Recognition of a Pectobacterium bacteriophage protein by a helical minibinder

A surface that mixes hydrocarbon with charge requires a binder to cover nonpolar side chains while compensating any polar groups it takes out of water. A largely helical site on a bacteriophage protein from Pectobacterium posed this problem to a two-helix binder of 63 residues. All structures and binding outcomes described here were predicted by computation, and none was measured in an assay.

Target sequence: MTQTNKASAFETFYSFMSQDTYDVFVQYIIEVWQSKLHFTGGSWNDWHPQVTDDLETPVYAVPDGDKVYDVRTPGGQIQVTTDAFGLSVTLYALRGVLLDIKDNRLPMMSDTEGKQIQDAFDDLLRYARAHAEANAITPEFGLDNSSYRDLATESVDDLLHQRALFANAIGEGAVKLGIIAEGTPLTMPQLLMVLGDIIECASRTLNKDSQNG

Starting binder sequence: LNSPGMTKRLAKELIDAASEAQAVEYDIESKLDNGEKVTSEEYEEPSKKASSKLANVFKKIAS

Computed backbone of the complex, before any changes:
């Protein structure tokens, strides 16, 4: 009964989706999992819904077990928990459904369904940005702000791509200077803090000479 | 970062480049926080300029 109640929680939360949309959503979870995160074990049948203490946070799908997964980030490849992996997969699947709706590849039952999918994505992303492993969960390069909604509903690939290029350039430079280790996963707010540390260190060089020199 | 070859001019260049990079992202965040739409084209030019300027300074320091 407890296992049945957990599966019911996932289906219940997403019951606002039409059956066709829900089936595509679940298919995306499986495909994004296998494709993007280099998962080579387990199956969809070995999962559980994760329900947080905040009832407004959407339910997400987490693989069973206590595995560690490889995830690509702008700063390199890192290892994440099953929770972060599942959260990331669910976010990508919601984004995939939103893109299909935008491109008329998946007709909505109503305007309300599209809004509810968007709201679920935004709410889950907000939770993910506060997560301890936030830098590994989202495709966005480290901005912990509300701008991800616009990325998900517009030309997401274009703006995300440009922000990714910017974050990669900053991170590569910081690695070359030895300020961060190669492969360190940083969010954009953390990269902005690294830039602040660089400015502080450089300012000390300007003031190092006690003479007015 | 504590390179013996770091000059005051190079330190100033680094401050300028890093500050410009911060400003690019802070400007975008401010617009998005105010509900303004930001296109990739608006972001591309300033982000490429800032990252290129920063990369050039990093090369000078890391040599």
């Amino acid at each position: 009964m407890t296992q049945t109640n957990k599966a019911s929680a996932f289906e219940t939360f997403y019951s606002f989706m039409s059956q066709d949309t829900y089936d595509v959503f679940v298919q995306y979870i499986i495909e994004v999992w296998q494709s993007k995160l280099h998962f080579t074990g387990g199956s969809w049948n070995d999962w559980h819904p994760q329900v947080t203490d905040d009832l407004e946070t959407p339910v997400y799908a987490v693989p069973d077990g206590d595995k560690v997964y490889d995830v690509r980030t702008p700063g390199g490849q890192i290892q994440v928990t099953t929770d972060a992996f599942g959260l990331s997969v669910t976010l990508y699947a919601l984004r995939g459904v939103l893109l299909d709706i935008k491109d008329n590849r998946l007709p909505m039952m109503s305007d309300t369904e599209g809004k509810q999918i968007q709201d679920a994505f935004d709410d889950l992303l907000r939770y993910a940005r506060a997560h301890a492993e936030a830098n590994a969960i989202t495709p966005e390069f480290g901005l912990d702000n509300s701008s991800y909604r616009d990325l998900a509903t517009e030309s997401v690939d274009d703006l995300l791509h440009q922000r990714a290029l910017f974050a990669n350039a900053i991170g590569e430079g910081a690695v070359k200077l030895g300020i961060i280790a190669e492969g360190t996963p940083l969010t954009m707010p953390q990269l902005l803090m690294v830039l602040g540390d660089i400015i502080e260190c450089a300012s000390r060089t300007l003031n190092k000479d006690s003479q007015n020199g | 970062l504590n390179s013996p070859g770091m000059t005051k001019r190079l330190a100033k260049e680094l401050i300028d480049a890093a500050s410009e990079a911060q400003a690019v992202e802070y400007d975008i965040e401010s617009k998005l926080d105010n509900g303004e739409k930001v296109t990739s084209e608006e972001y591309e030019e300033p982000s490429k300029k800032a990252s290129s300027k920063l990369a050039n300074v990093f090369k000078k320091i890391a040599s």

Initially, the binder's first helix lay along the target from Met188 to Leu206, while its second ran past target Gln162, Phe166, Ile170 and Leu177. Each round tested a mutation in the current lead, meaning the best design up to that point.

Round 1. The p.Ala11Leu variant was predicted to be indistinguishable in binding from the starting design. In the first helix, leucine met the same target residues as alanine: Ala202, Thr205 and Leu206. The pose shifted, and binder Met6 lost target Thr205, among other changes. The extra hydrocarbon found no new partner, and alanine was retained.

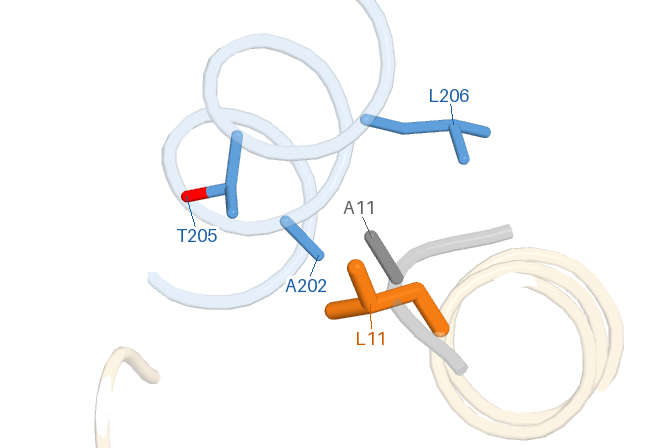
The p.Ala11Leu mutation, with the old side chain in gray, the new in orange, and target Ala202, Thr205 and Leu206 in blue. These views use one predicted model apiece and draw its polar contacts as dashes; the text counts only contacts that most of the models share.

Round 2. With p.Ala18Ile, the binder was expected to engage the target less readily. Ala18, midway along the first helix, had rested against target Ile199. The variant could not be placed reliably, so crowding by the larger, branched side chain could only be inferred. The mutation was dropped.

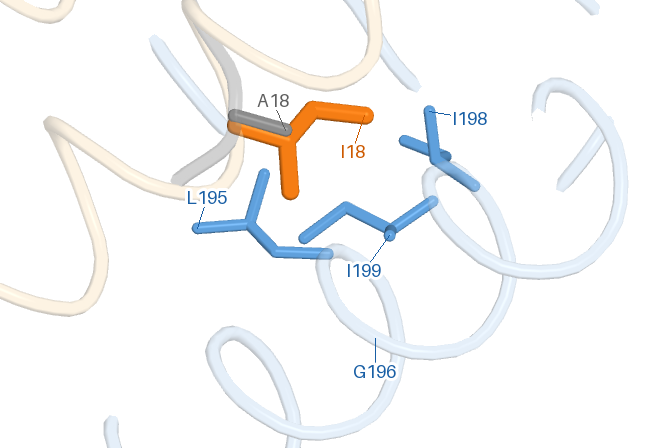
The p.Ala18Ile variant laid onto the earlier pose, beside target Leu195, Gly196, Ile198 and Ile199.

Round 3. Under p.Ser40Asn, modelled binding was essentially unaffected. Either polar side chain lay against target Asp158 at the start of the binder's second helix. The pose moved, and binder Gln22 gave up its hydrogen bond to the backbone of target Leu192 while reaching Ile199. Serine stayed.

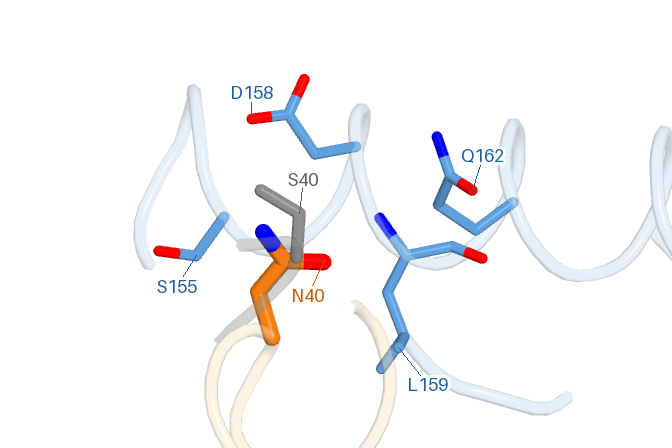
The p.Ser40Asn site with target Ser155, Asp158, Leu159 and Gln162.

Round 4. The p.Ala62Phe variant was computed to bind more tightly than the current lead and replaced it. Near the end of the second helix, alanine had only grazed target Leu177, whereas phenylalanine lay against both Lys176 and Leu177. An aromatic ring can cover a leucine and the methylene groups of a lysine, which plausibly explained the gain. The accompanying shift in pose cost binder Gln22 its hydrogen bond to the target backbone.

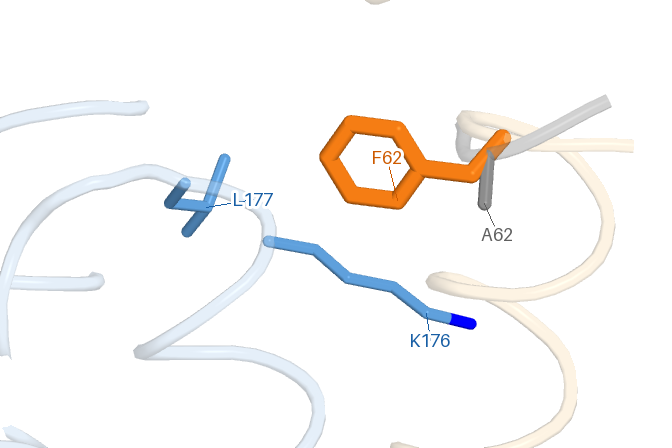
The p.Ala62Phe site with target Lys176 and Leu177, the old binder laid onto the new pose.

Round 5. Carrying p.Glu25Asp, the binder was predicted to associate less readily. In the first helix, Glu25 had formed a salt bridge with target Arg163 while touching Phe166 and Leu192. Aspartate kept the nonpolar neighbours but lost the bridge, and binder Tyr43 parted from target Gln162 and Arg163. Shortening the side chain probably left an uncompensated charge beside hydrocarbon. The lead was unchanged.

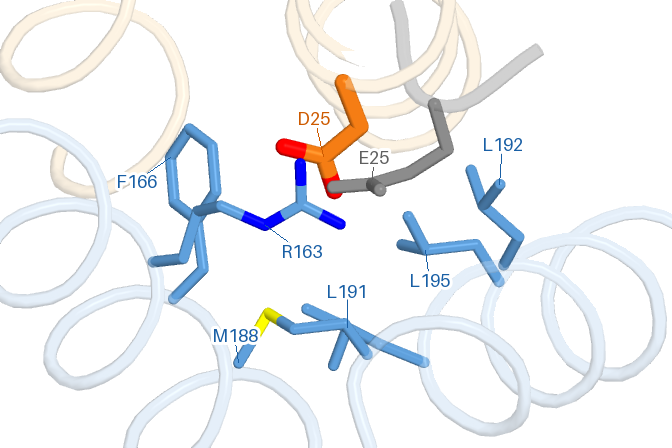
The p.Glu25Asp site among target Arg163, Phe166, Met188 and Leu192.

Round 6. Under p.Val38Ile, computed binding stayed about the same. Valine, in the binder's connecting loop, had brushed target Leu151 and Leu159, and isoleucine made similarly marginal contact with Ala152. An added carbon apparently had little to cover here, and valine remained.

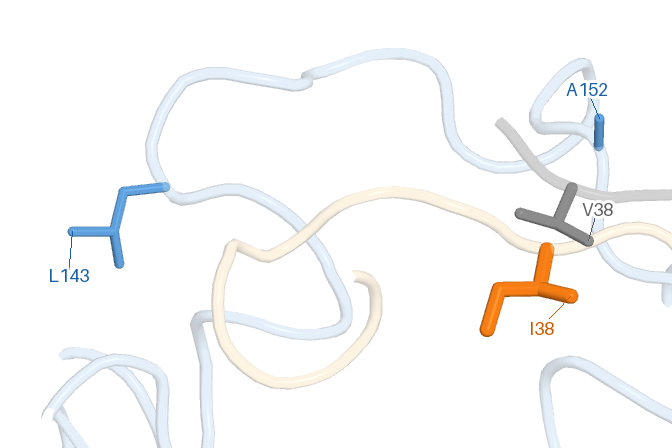
The p.Val38Ile site with target Leu143 and Ala152.

Round 7. The p.Lys8Tyr variant was predicted to bind more loosely than the current lead and was set aside. Early in the first helix, both lysine and tyrosine leaned on target Leu206. A flexible cation had become a bulky ring, but the unchanged contact did not explain the loss.

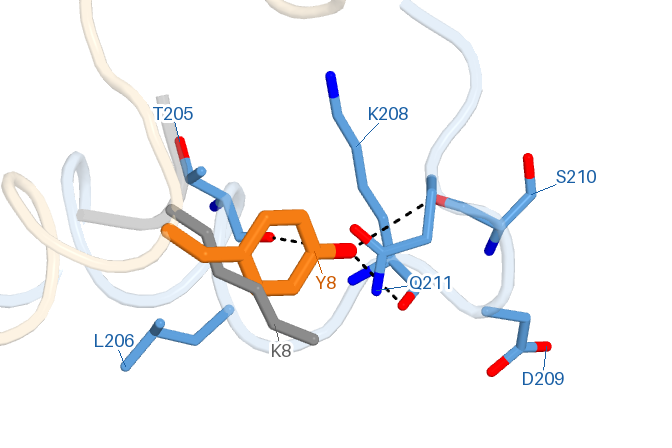
The p.Lys8Tyr site near target Thr205, Leu206, Lys208 and Asp209.

Round 8. With p.Glu29Trp, the design was expected to bind much as before. Late in the first helix, glutamate had touched target Met188, and tryptophan extended that contact to Pro189. The wider nonpolar coverage brought no evident benefit, and the mutation was not kept.

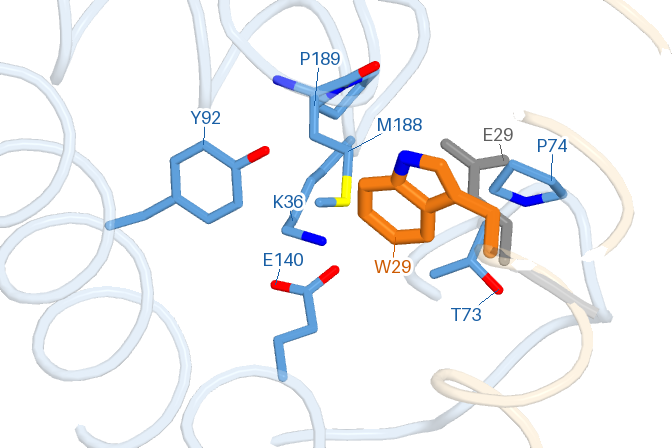
The p.Glu29Trp site with target residues including Met188 and Pro189, the old binder laid onto the new pose.

Round 9. Under p.Ala18Met, predicted binding was far worse. Alanine's contact with target Ile199 gave way to a complex of uncertain geometry. Because methionine is flexible and unbranched, the result suggested that volume itself was the difficulty at this position. Alanine was retained.

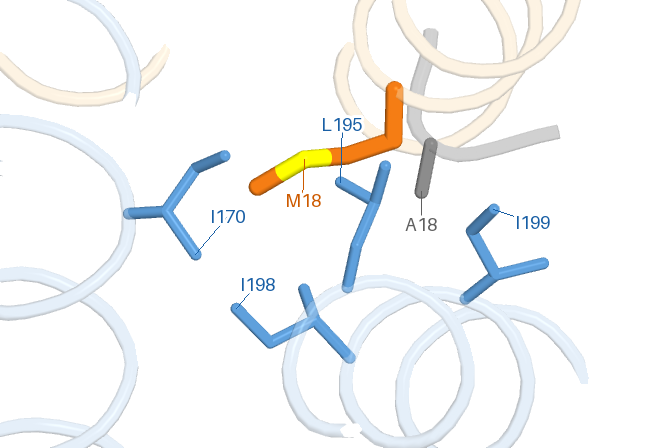
The p.Ala18Met site with target Ile170, Leu195, Ile198 and Ile199.

Round 10. The p.Ala18Ile mutation, now made in the lead containing Phe62, gave a far looser predicted complex and was discarded. Where alanine had met target Ile199, isoleucine again yielded no dependable pose. The added contact at the end of the second helix evidently could not compensate.

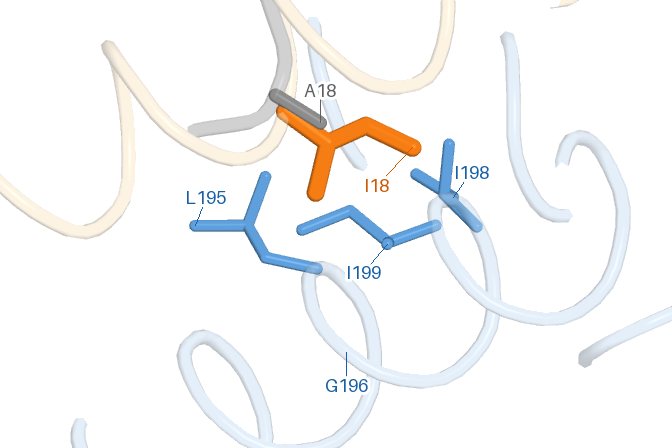
The p.Ala18Ile variant superimposed on the earlier pose, with target Leu195, Gly196, Ile198 and Ile199.

Round 11. Bearing p.Ala18Val, the binder was computed to engage the target much less readily. Although valine is only two carbons larger than alanine, it too left the pose unresolved. The helix probably approached target Ile199 so closely that little more than a methyl group fitted, and Ala18 stayed.

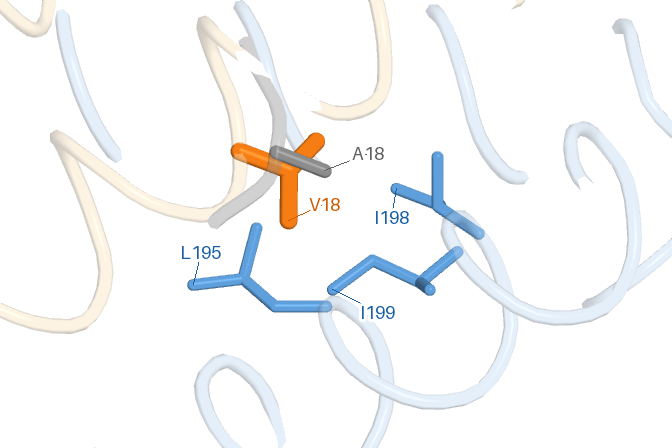
The p.Ala18Val site facing target Leu195, Ile198 and Ile199.

Round 12. Under p.Gln22Gly, expected binding was practically unaltered. Glutamine in the first helix had lain against target Leu195, whereas glycine scarcely reached Leu192 or Leu195. Elsewhere, binder Glu29 gained a salt bridge to target Arg163 as binder Tyr43 lost contact with it. Either the glutamine contributed little or such rearrangements offset its removal. The lead kept Gln22.

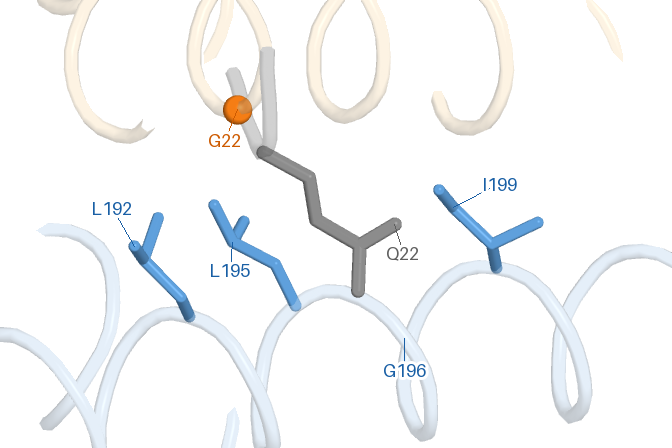
The p.Gln22Gly site with target Leu192, Leu195, Gly196 and Ile199.

Round 13. The p.Glu25Leu variant was predicted to bind more tightly than the current lead and succeeded it. Leucine surrendered the salt bridge to target Arg163, kept Phe166 and Leu192, and added Met188. The pose shifted, bringing binder Val24 onto target Phe166 and binder Leu32 onto target Asp23 and Leu159. Aspartate had also lost the bridge, with the opposite outcome. These nonpolar surroundings therefore seemed to suit hydrocarbon best, a paired charge less, and an unpaired charge least.

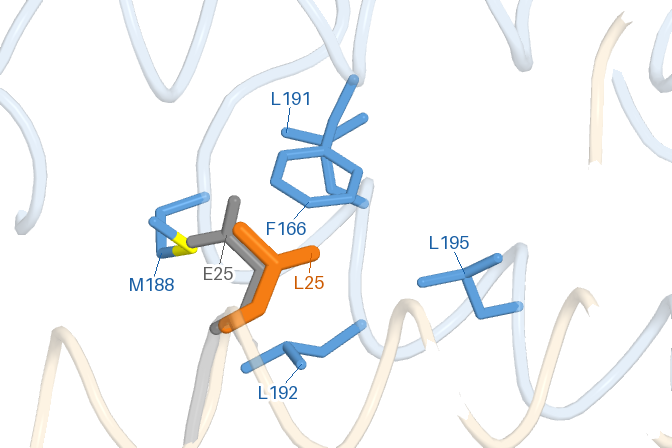
The p.Glu25Leu site with target Phe166, Met188, Leu191, Leu192 and Leu195, the old binder laid onto the new pose.

Round 14. With p.Ala55Met, the design was modelled as binding about as readily as before. Alanine in the second helix already touched target Ala169, and methionine reached nothing further. The extra length appeared to be merely tolerated and was not carried forward.

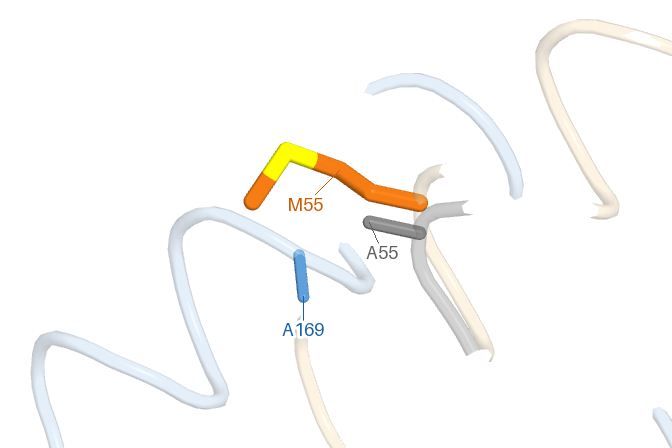
The p.Ala55Met site opposite target Ala169.

Round 15. Under p.Lys8Gln, predicted binding showed no clear change. Lysine had by now contacted target Leu206 and Asp209, and glutamine kept only Leu206. The positive charge thus seemed dispensable, making its removal an unlikely sole cause of the earlier tyrosine result. Lysine remained.

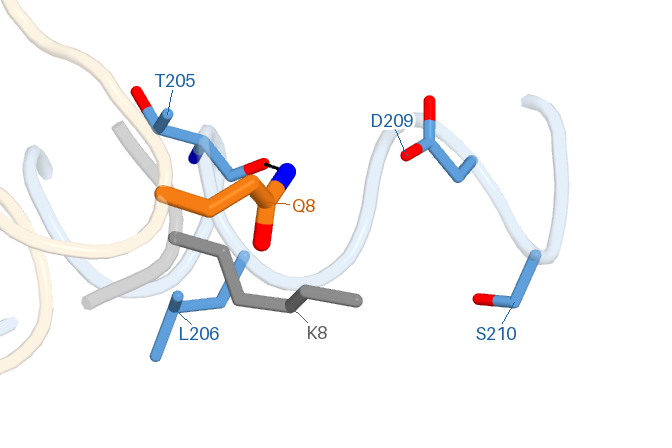
The p.Lys8Gln site with target Thr205, Leu206, Asp209 and Ser210.

Round 16. The p.Glu29Leu variant formed a tighter computed complex than the current lead and was kept. In that lead, glutamate had lacked a consistent partner, whereas leucine settled against target Met188 and Pro189. Nearby, binder Leu25 gained target Leu191, although binder Ala50 and Ser51 left target Phe166. Leucines one helical turn apart probably formed a continuous nonpolar patch. Tryptophan had reached the same partners without benefit, but with binder Glu25 still present, so the effects of shape and background could not be separated.

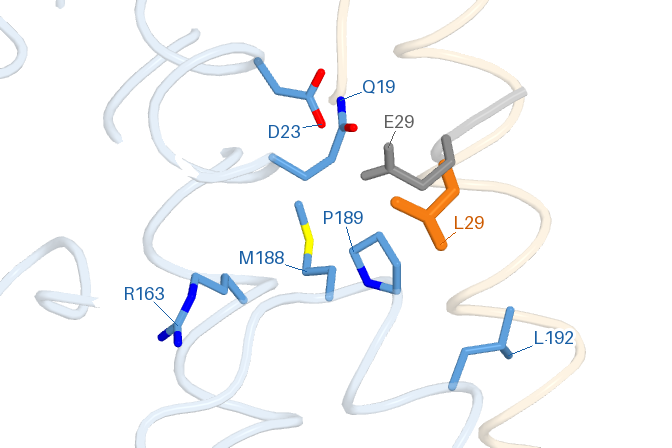
The p.Glu29Leu site with target residues including Arg163, Met188, Pro189 and Leu192.

The best design of the series carried p.Glu25Leu/p.Glu29Leu/p.Ala62Phe. Its predicted binding was far better than that of the starting design, and its interface was modelled with confidence.

Final binder sequence: LNSPGMTKRLAKELIDAASEAQAVLYDILSKLDNGEKVTSEEYEEPSKKASSKLANVFKKIFS

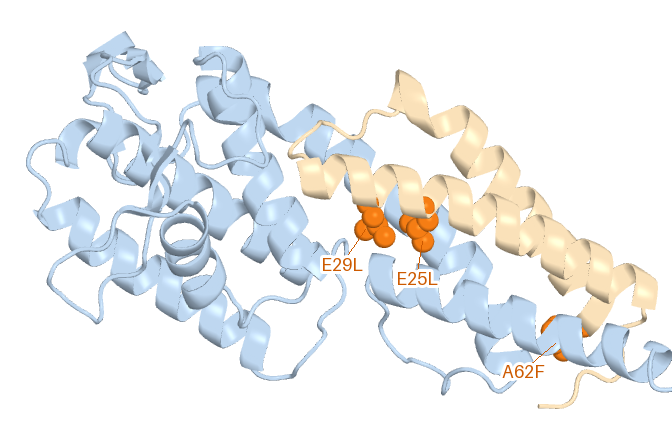
The final complex, with the target in pale blue, the binder in pale orange, and the side chains of p.Glu25Leu/p.Glu29Leu/p.Ala62Phe as orange spheres.

Taken together, the predictions favored nonpolar side chains sized to the available space. These were leucine at binder position 25 against target Phe166, Met188, Leu191 and Leu192, leucine at 29 against target Met188 and Pro189, and phenylalanine at 62 against target Lys176 and Leu177. Binder Leu14, Ile15, Leu54 and Phe58 extended the hydrophobic face, although they were never varied. At the polar edge, binder Ser40, Glu44 and Ser47 hydrogen-bonded to the patch formed by target Asp158, His161 and Gln162.

Extra bulk at binder positions 11, 38 and 55 offered no predicted advantage, and aspartate at 25 and tyrosine at 8 were disfavored. Above all, the predictions favored keeping alanine at binder position 18, opposite target Ile199, where every larger side chain tried weakened modelled binding.